# Side-chain recognition between a nanobody and a secreted bacterial protein

The target was a secreted bacterial protein, or possibly one domain of it.

Target sequence: MSTRWRRIGASLAAVGAGLLTAAPGVAAAAPVQPFQIQPAPFGNPNGSFDVPPIRCGFDTGGKTGQVTVTGSRRDRWGCPPFATVQWVNLQTGATGAARLGPGLNGVPPAATLRTGRGQVALVLTTSGIVTPGFATVVVR

Starting nanobody: QLQLVESGGGLVQAGGSLRLSCTASGSSFLMGWFRQGPGKEREFVAYIYVDTGGAYYADSVKGRFTISRDNAKNTLYLQMNSLKSEDTAVYYCAATSIDGRIRLVWGKGTRVTVSS

A model of the two together, with the target as the first chain:
Amino acid sequence: MSTRWRRIGASLAAVGAGLLTAAPGVAAAAPVQPFQIQPAPFGNPNGSFDVPPIRCGFDTGGKTGQVTVTGSRRDRWGCPPFATVQWVNLQTGATGAARLGPGLNGVPPAATLRTGRGQVALVLTTSGIVTPGFATVVVR
Amino acid sequence: QLQLVESGGGLVQAGGSLRLSCTASGSSFLMGWFRQGPGKEREFVAYIYVDTGGAYYADSVKGRFTISRDNAKNTLYLQMNSLKSEDTAVYYCAATSIDGRIRLVWGKGTRVTVSS
Repeated sequence: MSTRWRRIGASLAAVGAGLLTAAPGVAAAAPVQPFQIQPAPFGNPNGSFDVPPIRCGFDTGGKTGQVTVTGSRRDRWGCPPFATVQWVNLQTGATGAARLGPGLNGVPPAATLRTGRGQVALVLTTSGIVTPGFATVVVR
Repeated sequence: QLQLVESGGGLVQAGGSLRLSCTASGSSFLMGWFRQGPGKEREFVAYIYVDTGGAYYADSVKGRFTISRDNAKNTLYLQMNSLKSEDTAVYYCAATSIDGRIRLVWGKGTRVTVSS
């Protein structure tokens, strides 16, 4: 049984928030889409008493053939610094990996992946007892 | 070594239904279906996350196809309803696993022909 939450990603893309008319000459930024499966500290996707949840996401609104992995909370925070993201382009078979930045000086952890166009699978791992995060996305 | 064997393909009339199966001989975190129609590139159909059962579908099949998994049998299913001629393709089971490096494994495919 597919969950109602699988439609949230599609409705975010379909809503086309009014930002398309907000500023002259600025392309509307696509919101960061959350990973379909978040990395889960001790297997708990919503965190626990003293362990906050991890909230990673992806953004395909940049250059063609690229996807940026970063936090899916406010101002692109919530994804761990130095996390490793691995990817495979399911159309081409290409693979790669990158490490998210340190999250210093007000710059949230992020990595931009040159995946090429196609259906891309993402796996994000980090240190500690954390189950991996997973996402799939069409990269235009 | 992860291996995938598809079955359940065949000839079906438009509007009909068919269920594909894929048995895996190993562990994976994502399993899914791709298809390649005559003269077309291989395209994504559906993926399911093994641990949670969360599913994702291509727009062209949403509402008509259902992906599911039987964990005890390590078997992936694709229930295809309201079939259309454009669904005619070789359907490939695919699985992604991580054992150090992410890997993508394909089955050999099963043919589905939808007659109009």

The site lay mainly on strands, where the target's nonpolar V88, A121, V123 and F134 mixed with its polar Q86, Q119, T125 and T136. Target loops contributed Q36, I37 and L90.

All structures and binding effects here were computed rather than measured, and may be mistaken. Each candidate was made from, and compared with, the best design so far, called the template. Numbering is sequential along each chain and follows no antibody scheme. Residues are the nanobody's unless assigned to the target.

1. D51S+I98Y was predicted to bind better than the starting template. In CDR3, I98 had only grazed target Q86 and V123, whereas Y98 lay against target V123 and T125, plausibly through its longer reach. In CDR2, S51 brushed target I37 where D51 had lacked a steady partner. T52 gained contact with target I37, and Y49 with target A135. Both mutations entered the template, their separate contributions unknown.

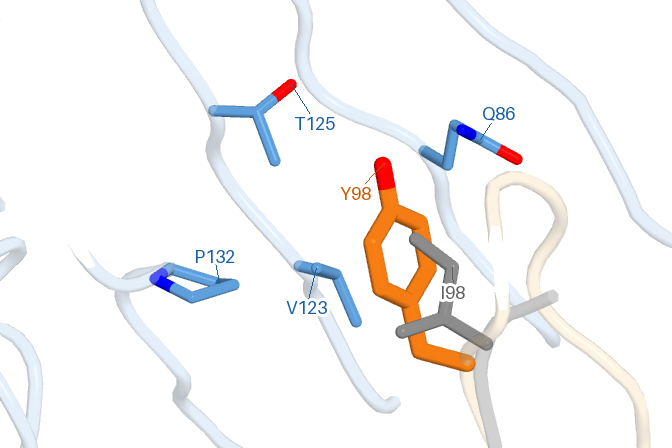
I98Y beside target Q86, V123, T125 and P132, with the old side chain gray, the new one orange and target residues blue. Dashes in these pictures mark polar contacts in a single prediction; only those that persist from model to model count as bonds in the text.

2. Y98N+G100T scored far below the template. No reliable pose emerged, so any explanation is inferred. Asparagine lacked the ring that had covered target V123 and T125, and threonine may have restricted the backbone through which G100 had hydrogen-bonded to target Q86.

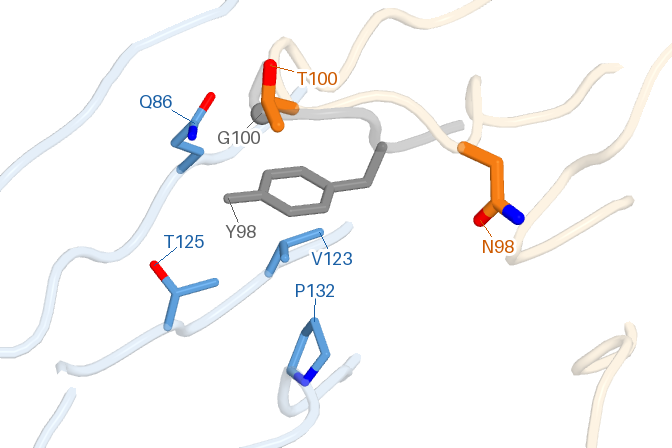
Y98N+G100T with target Q86, V123, T125 and P132.

3. With L30W+Y49N, computed binding went down. Y49 had rested against target Q36, I37, F134 and A135 while hydrogen-bonding to the target at Q36 and the backbone of A135 and T136. N49 held no steady contact. In CDR1, W30 met target L90, whereas L30 had met target T136. The nanobody shifted, and F29, F44 and Y47 also lost contacts.

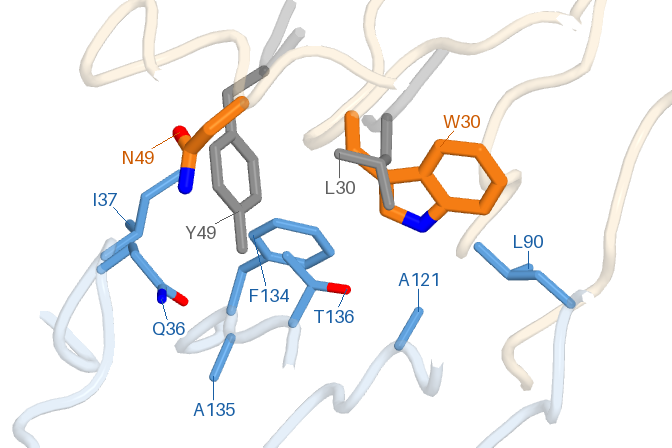
L30W+Y49N with target Q36, I37, L90, F134 and T136.

4. Y98Q+G100Q made the modelled interaction much weaker, and the nanobody could not be placed with confidence. As in candidate 2, an amide replaced the ring and glycine acquired a side chain, so lost packing and backbone strain remained inseparable explanations.

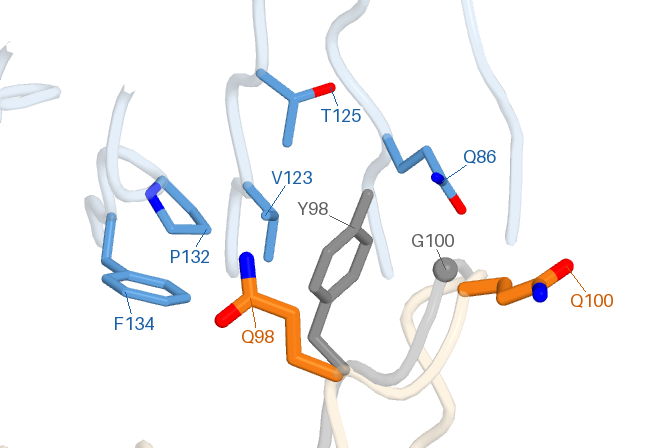
Y98Q+G100Q near target Q86, V123, T125 and F134.

5. F29L+I102V was predicted to bind far worse and gave no dependable pose. In the template, F29 of CDR1 touched target V123 and F134, while I102 of CDR3 lay against target Q86, W87, V88 and V123. Both replacements were nonpolar but smaller, suggesting that hydrophobicity without enough volume was insufficient.

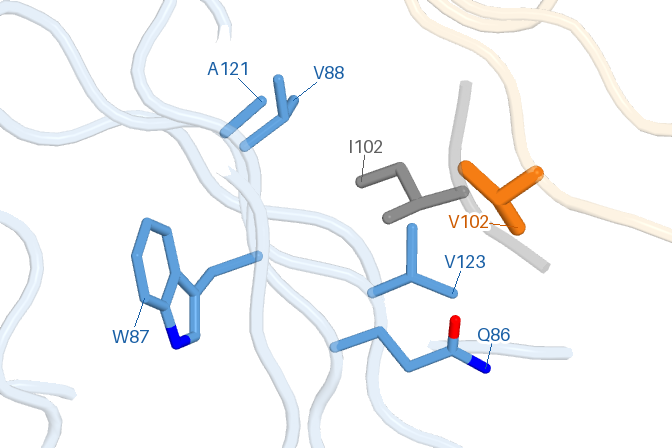
I102V among target Q86, W87, V88, A121 and V123.

6. Computed binding went down sharply for Y56L+L104W, whose placement was uncertain. Y56, just beyond CDR2, had contacted target Q36, and L104, late in CDR3, had contacted target V88 and L90. Tryptophan may have been too bulky there, although the loss of the tyrosine could also have mattered.

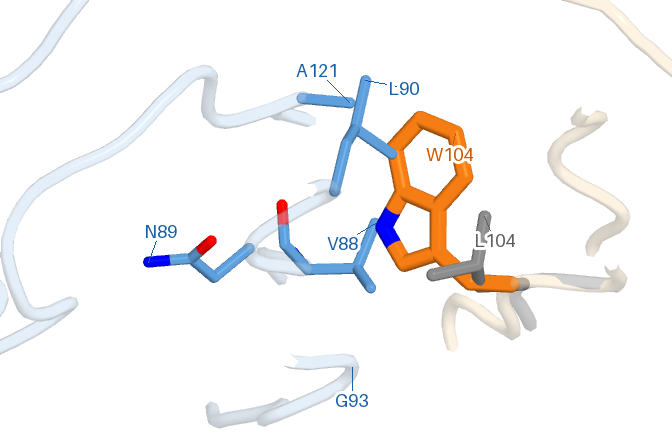
L104W beside target V88, N89, L90 and G93.

7. F29W+L104F scored below the template. Both larger side chains kept their partners, and W29 also reached target A121. However, Y49 lost its packing with target F134 and A135, and T52 left target I37. Extra bulk in one region apparently disturbed the fit in another.

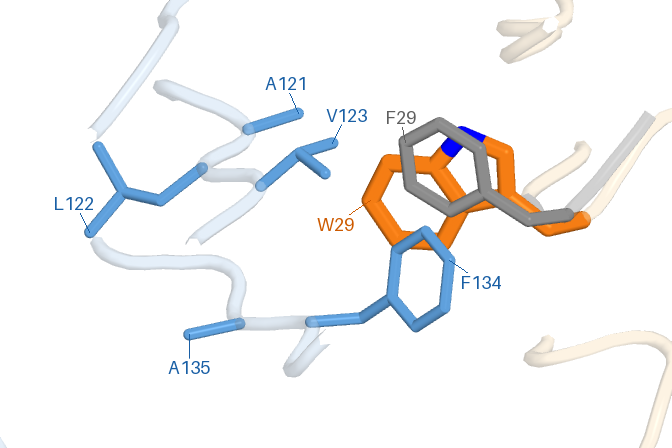
F29W with target A121, V123 and F134.

8. With T96V+R101H, both in CDR3, the modelled interaction got much stronger. T96 had only skimmed target V88, L90 and A121, while V96 settled against target V88 and A121. Exchanging a hydroxyl for a methyl probably suited this nonpolar patch with little change in size. H101, like R101, scarcely reached target Q86. The contacts therefore pointed to valine, though it was not tested alone. The pair was carried into the template.

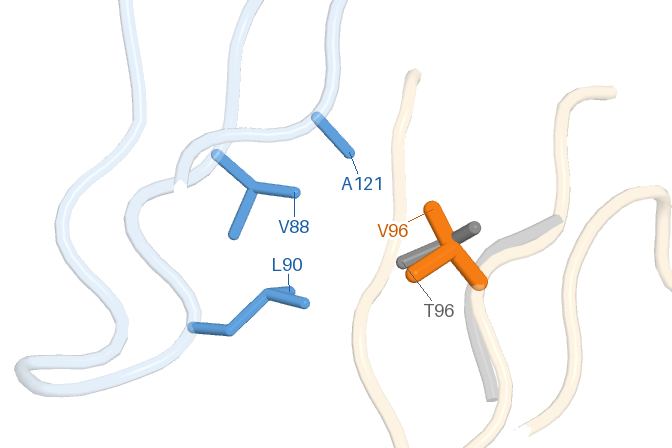
T96V with target V88, L90 and A121.

9. L30P+Y49W scored far below the new template. P30 gave up the contact with target T136. W49 touched that residue but reproduced none of the tyrosine's hydrogen bonds or wider packing, perhaps because the indole did not fit the same space. F29, Y47 and T52 lost contacts too.

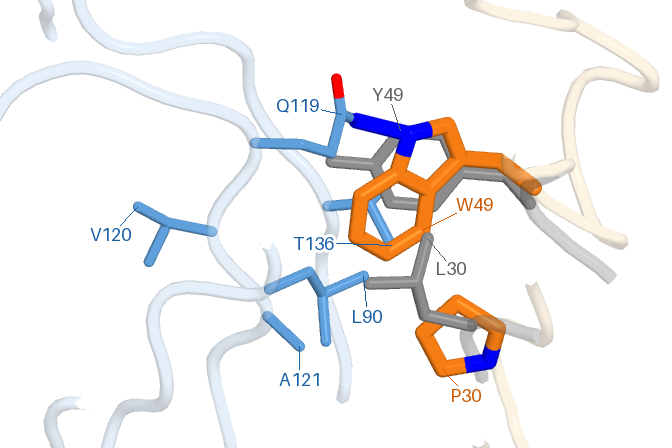
L30P+Y49W near target L90, Q119, A121 and T136.

10. Y98N+H101Y was predicted to bind much worse. Neither new residue touched the target steadily, and the pose moved. F29 picked up target P132, but L30, Y49 and V96 each lost a partner. Since H101 had been marginal, removal of the Y98 ring seemed the likelier cause.

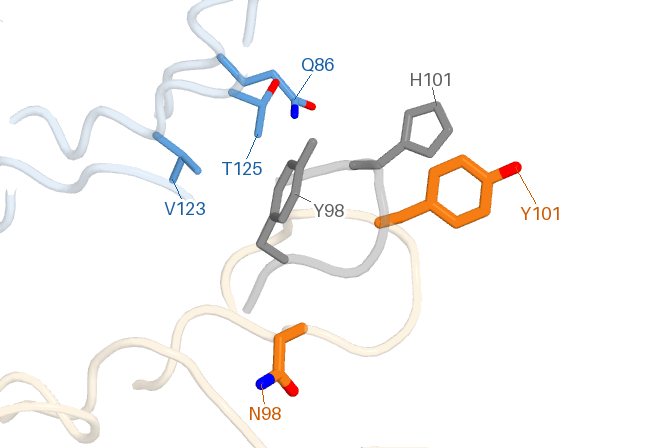
Y98N+H101Y with target Q86, V123 and T125.

11. The modelled interaction became far weaker with Y49G+T52A. Trimming these CDR2 side chains removed the tyrosine's whole network and the threonine's contact with target I37. The nanobody shifted, and Y47 no longer hydrogen-bonded to target T136.

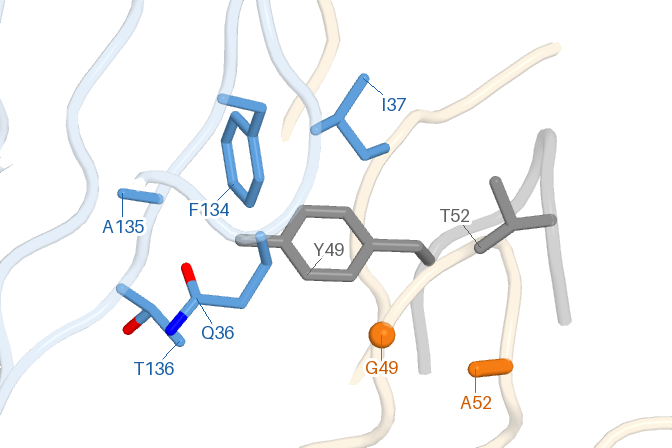
Y49G+T52A beside target Q36, I37, F134, A135 and T136.

12. F29L+L104V sent computed binding steeply down. L29 retained target F134 but fell short of target V123, while V104 still met target V88 and L90. Smaller side chains may have filled the interface less well, but the contacts did not explain so large a drop.

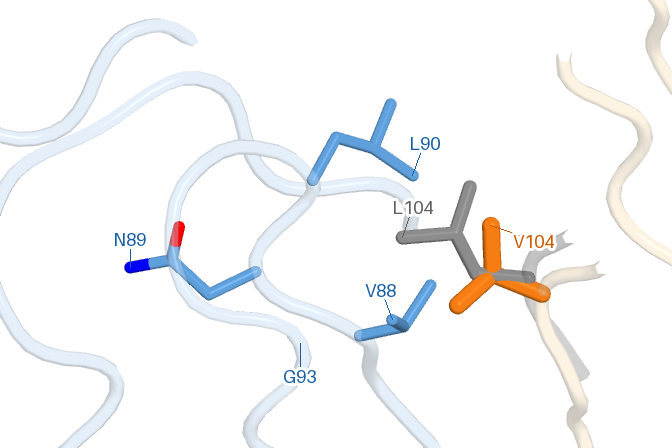
L104V with target V88, N89, L90 and G93.

13. F29R+L104G scored far below the template. R29 lost target V123 and brought charge to a nonpolar surface, while G104, lacking a side chain, hardly touched target V88 and L90. Y49 also lost its packing with target A135. New contacts from I102 to target A121 and from W106 to the backbone of target L90 did not compensate.

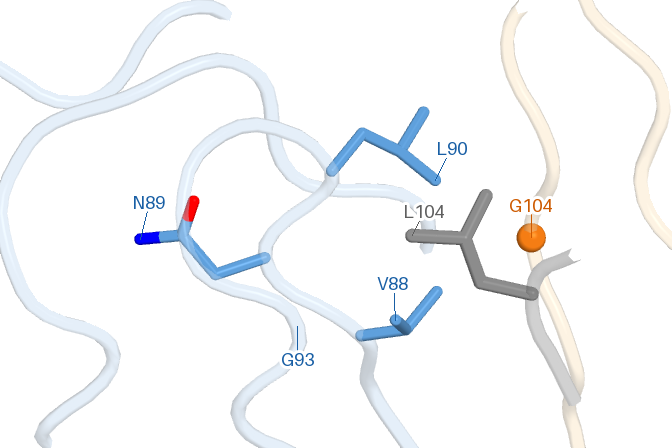
L104G with target V88, N89, L90 and G93.

14. S28T+Y98L was predicted to bind far worse. Position 28 in CDR1 had no steady partner before or after. L98 made only glancing contacts around target V123 and T125, suggesting that a branched aliphatic group substituted poorly for the flat ring. F44 and V96 lost contacts, and the hydrogen bond from G100 to target Q86 disappeared.

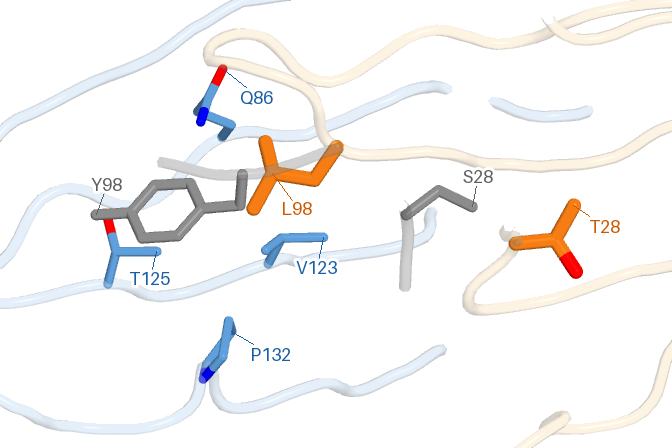
S28T+Y98L with target Q86, V123, T125 and P132.

15. For L30D+I102F, computed binding went far down, and no pose was trustworthy. Aspartate put a charge where leucine had met target T136. Phenylalanine may have crowded the space beside target W87 and V88, disturbing the backbone hydrogen bond from position 102 to target Q86.

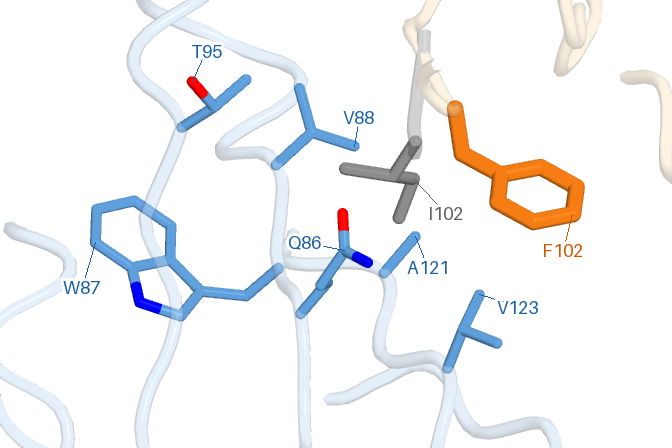
I102F among target Q86, W87, V88, T95 and V123.

16. Y49L+I102N left the modelled interaction much weaker, without a convincing pose. Leucine offered neither the ring nor the hydroxyl of Y49, and polar asparagine was presumably a poor partner for target V88 and V123.

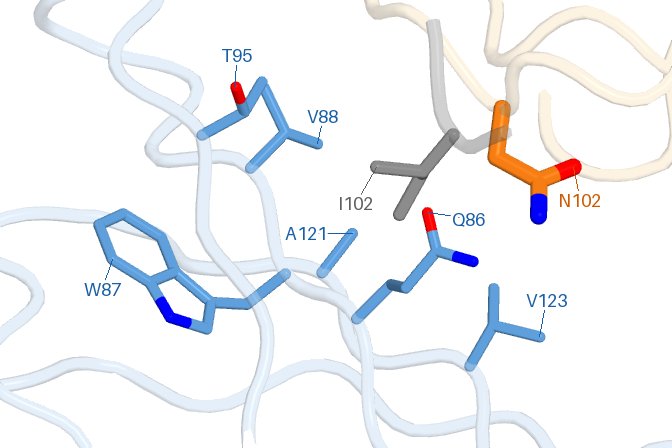
I102N among target Q86, W87, V88, T95 and V123.

17. Y49F+H101R scored about level with the template, which was retained. F49 lost the hydrogen bonds but lay against target Q36, I37, F134, A135 and T136, suggesting that the ring mattered more than the hydroxyl. The restored R101 only grazed target Q86. Unless the two mutations offset each other, this also supported V96 as the main source of the gain in candidate 8.

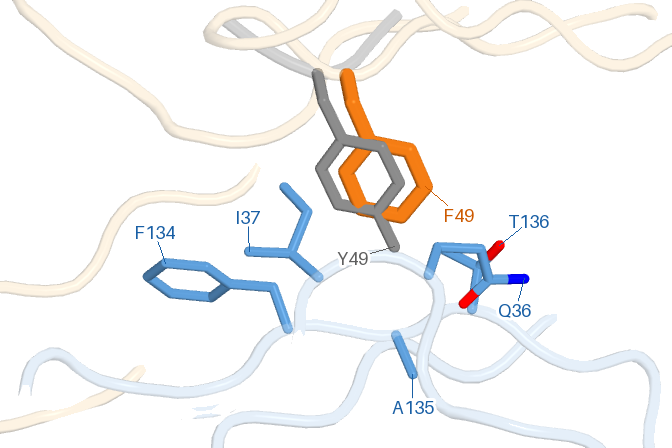
Y49F beside target Q36, I37, F134, A135 and T136.

The best design was candidate 8, carrying D51S+T96V+I98Y+R101H relative to the start. It was predicted to bind far better than the starting nanobody, with moderate confidence in its interface.

Final sequence: QLQLVESGGGLVQAGGSLRLSCTASGSSFLMGWFRQGPGKEREFVAYIYVSTGGAYYADSVKGRFTISRDNAKNTLYLQMNSLKSEDTAVYYCAAVSYDGHIRLVWGKGTRVTVSS

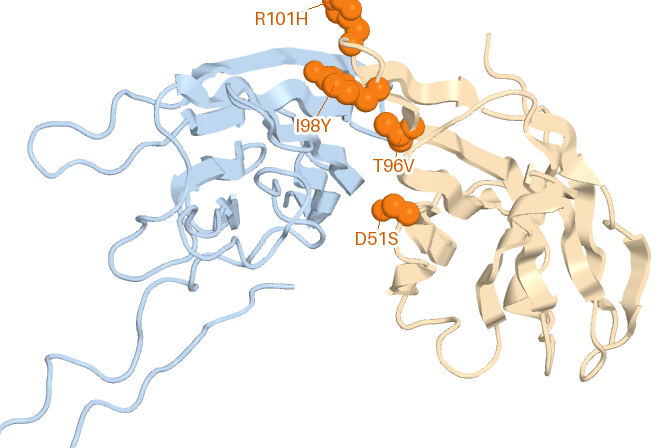
The final complex, with the target pale blue, the nanobody pale orange and side chains that differ from the start as orange spheres.

The predictions favored closely fitted nonpolar side chains across the target's strands, although the paired mutations left each positional preference an inference. In CDR3, these were valine at 96 against target V88 and A121, isoleucine at 102 against target W87, V88 and V123, and leucine at 104 against target V88 and L90. Glycine at 100 joined I102 in backbone hydrogen bonding to target Q86.

Single aromatic rings were favored around this core: phenylalanine at 29 on target V123 and F134, tyrosine at 98 on target V123 and T125, and tyrosine or phenylalanine at 49 on target Q36, I37 and F134. L30, F34, F44, Y47 and T52 supplied supporting contacts, and position 101 appeared to accept histidine or arginine. The predictions disfavored replacing the rings with small, aliphatic or polar groups, enlarging 29 or 49 to tryptophan, adding a side chain at 100, and changing the size or polarity of 102 or 104.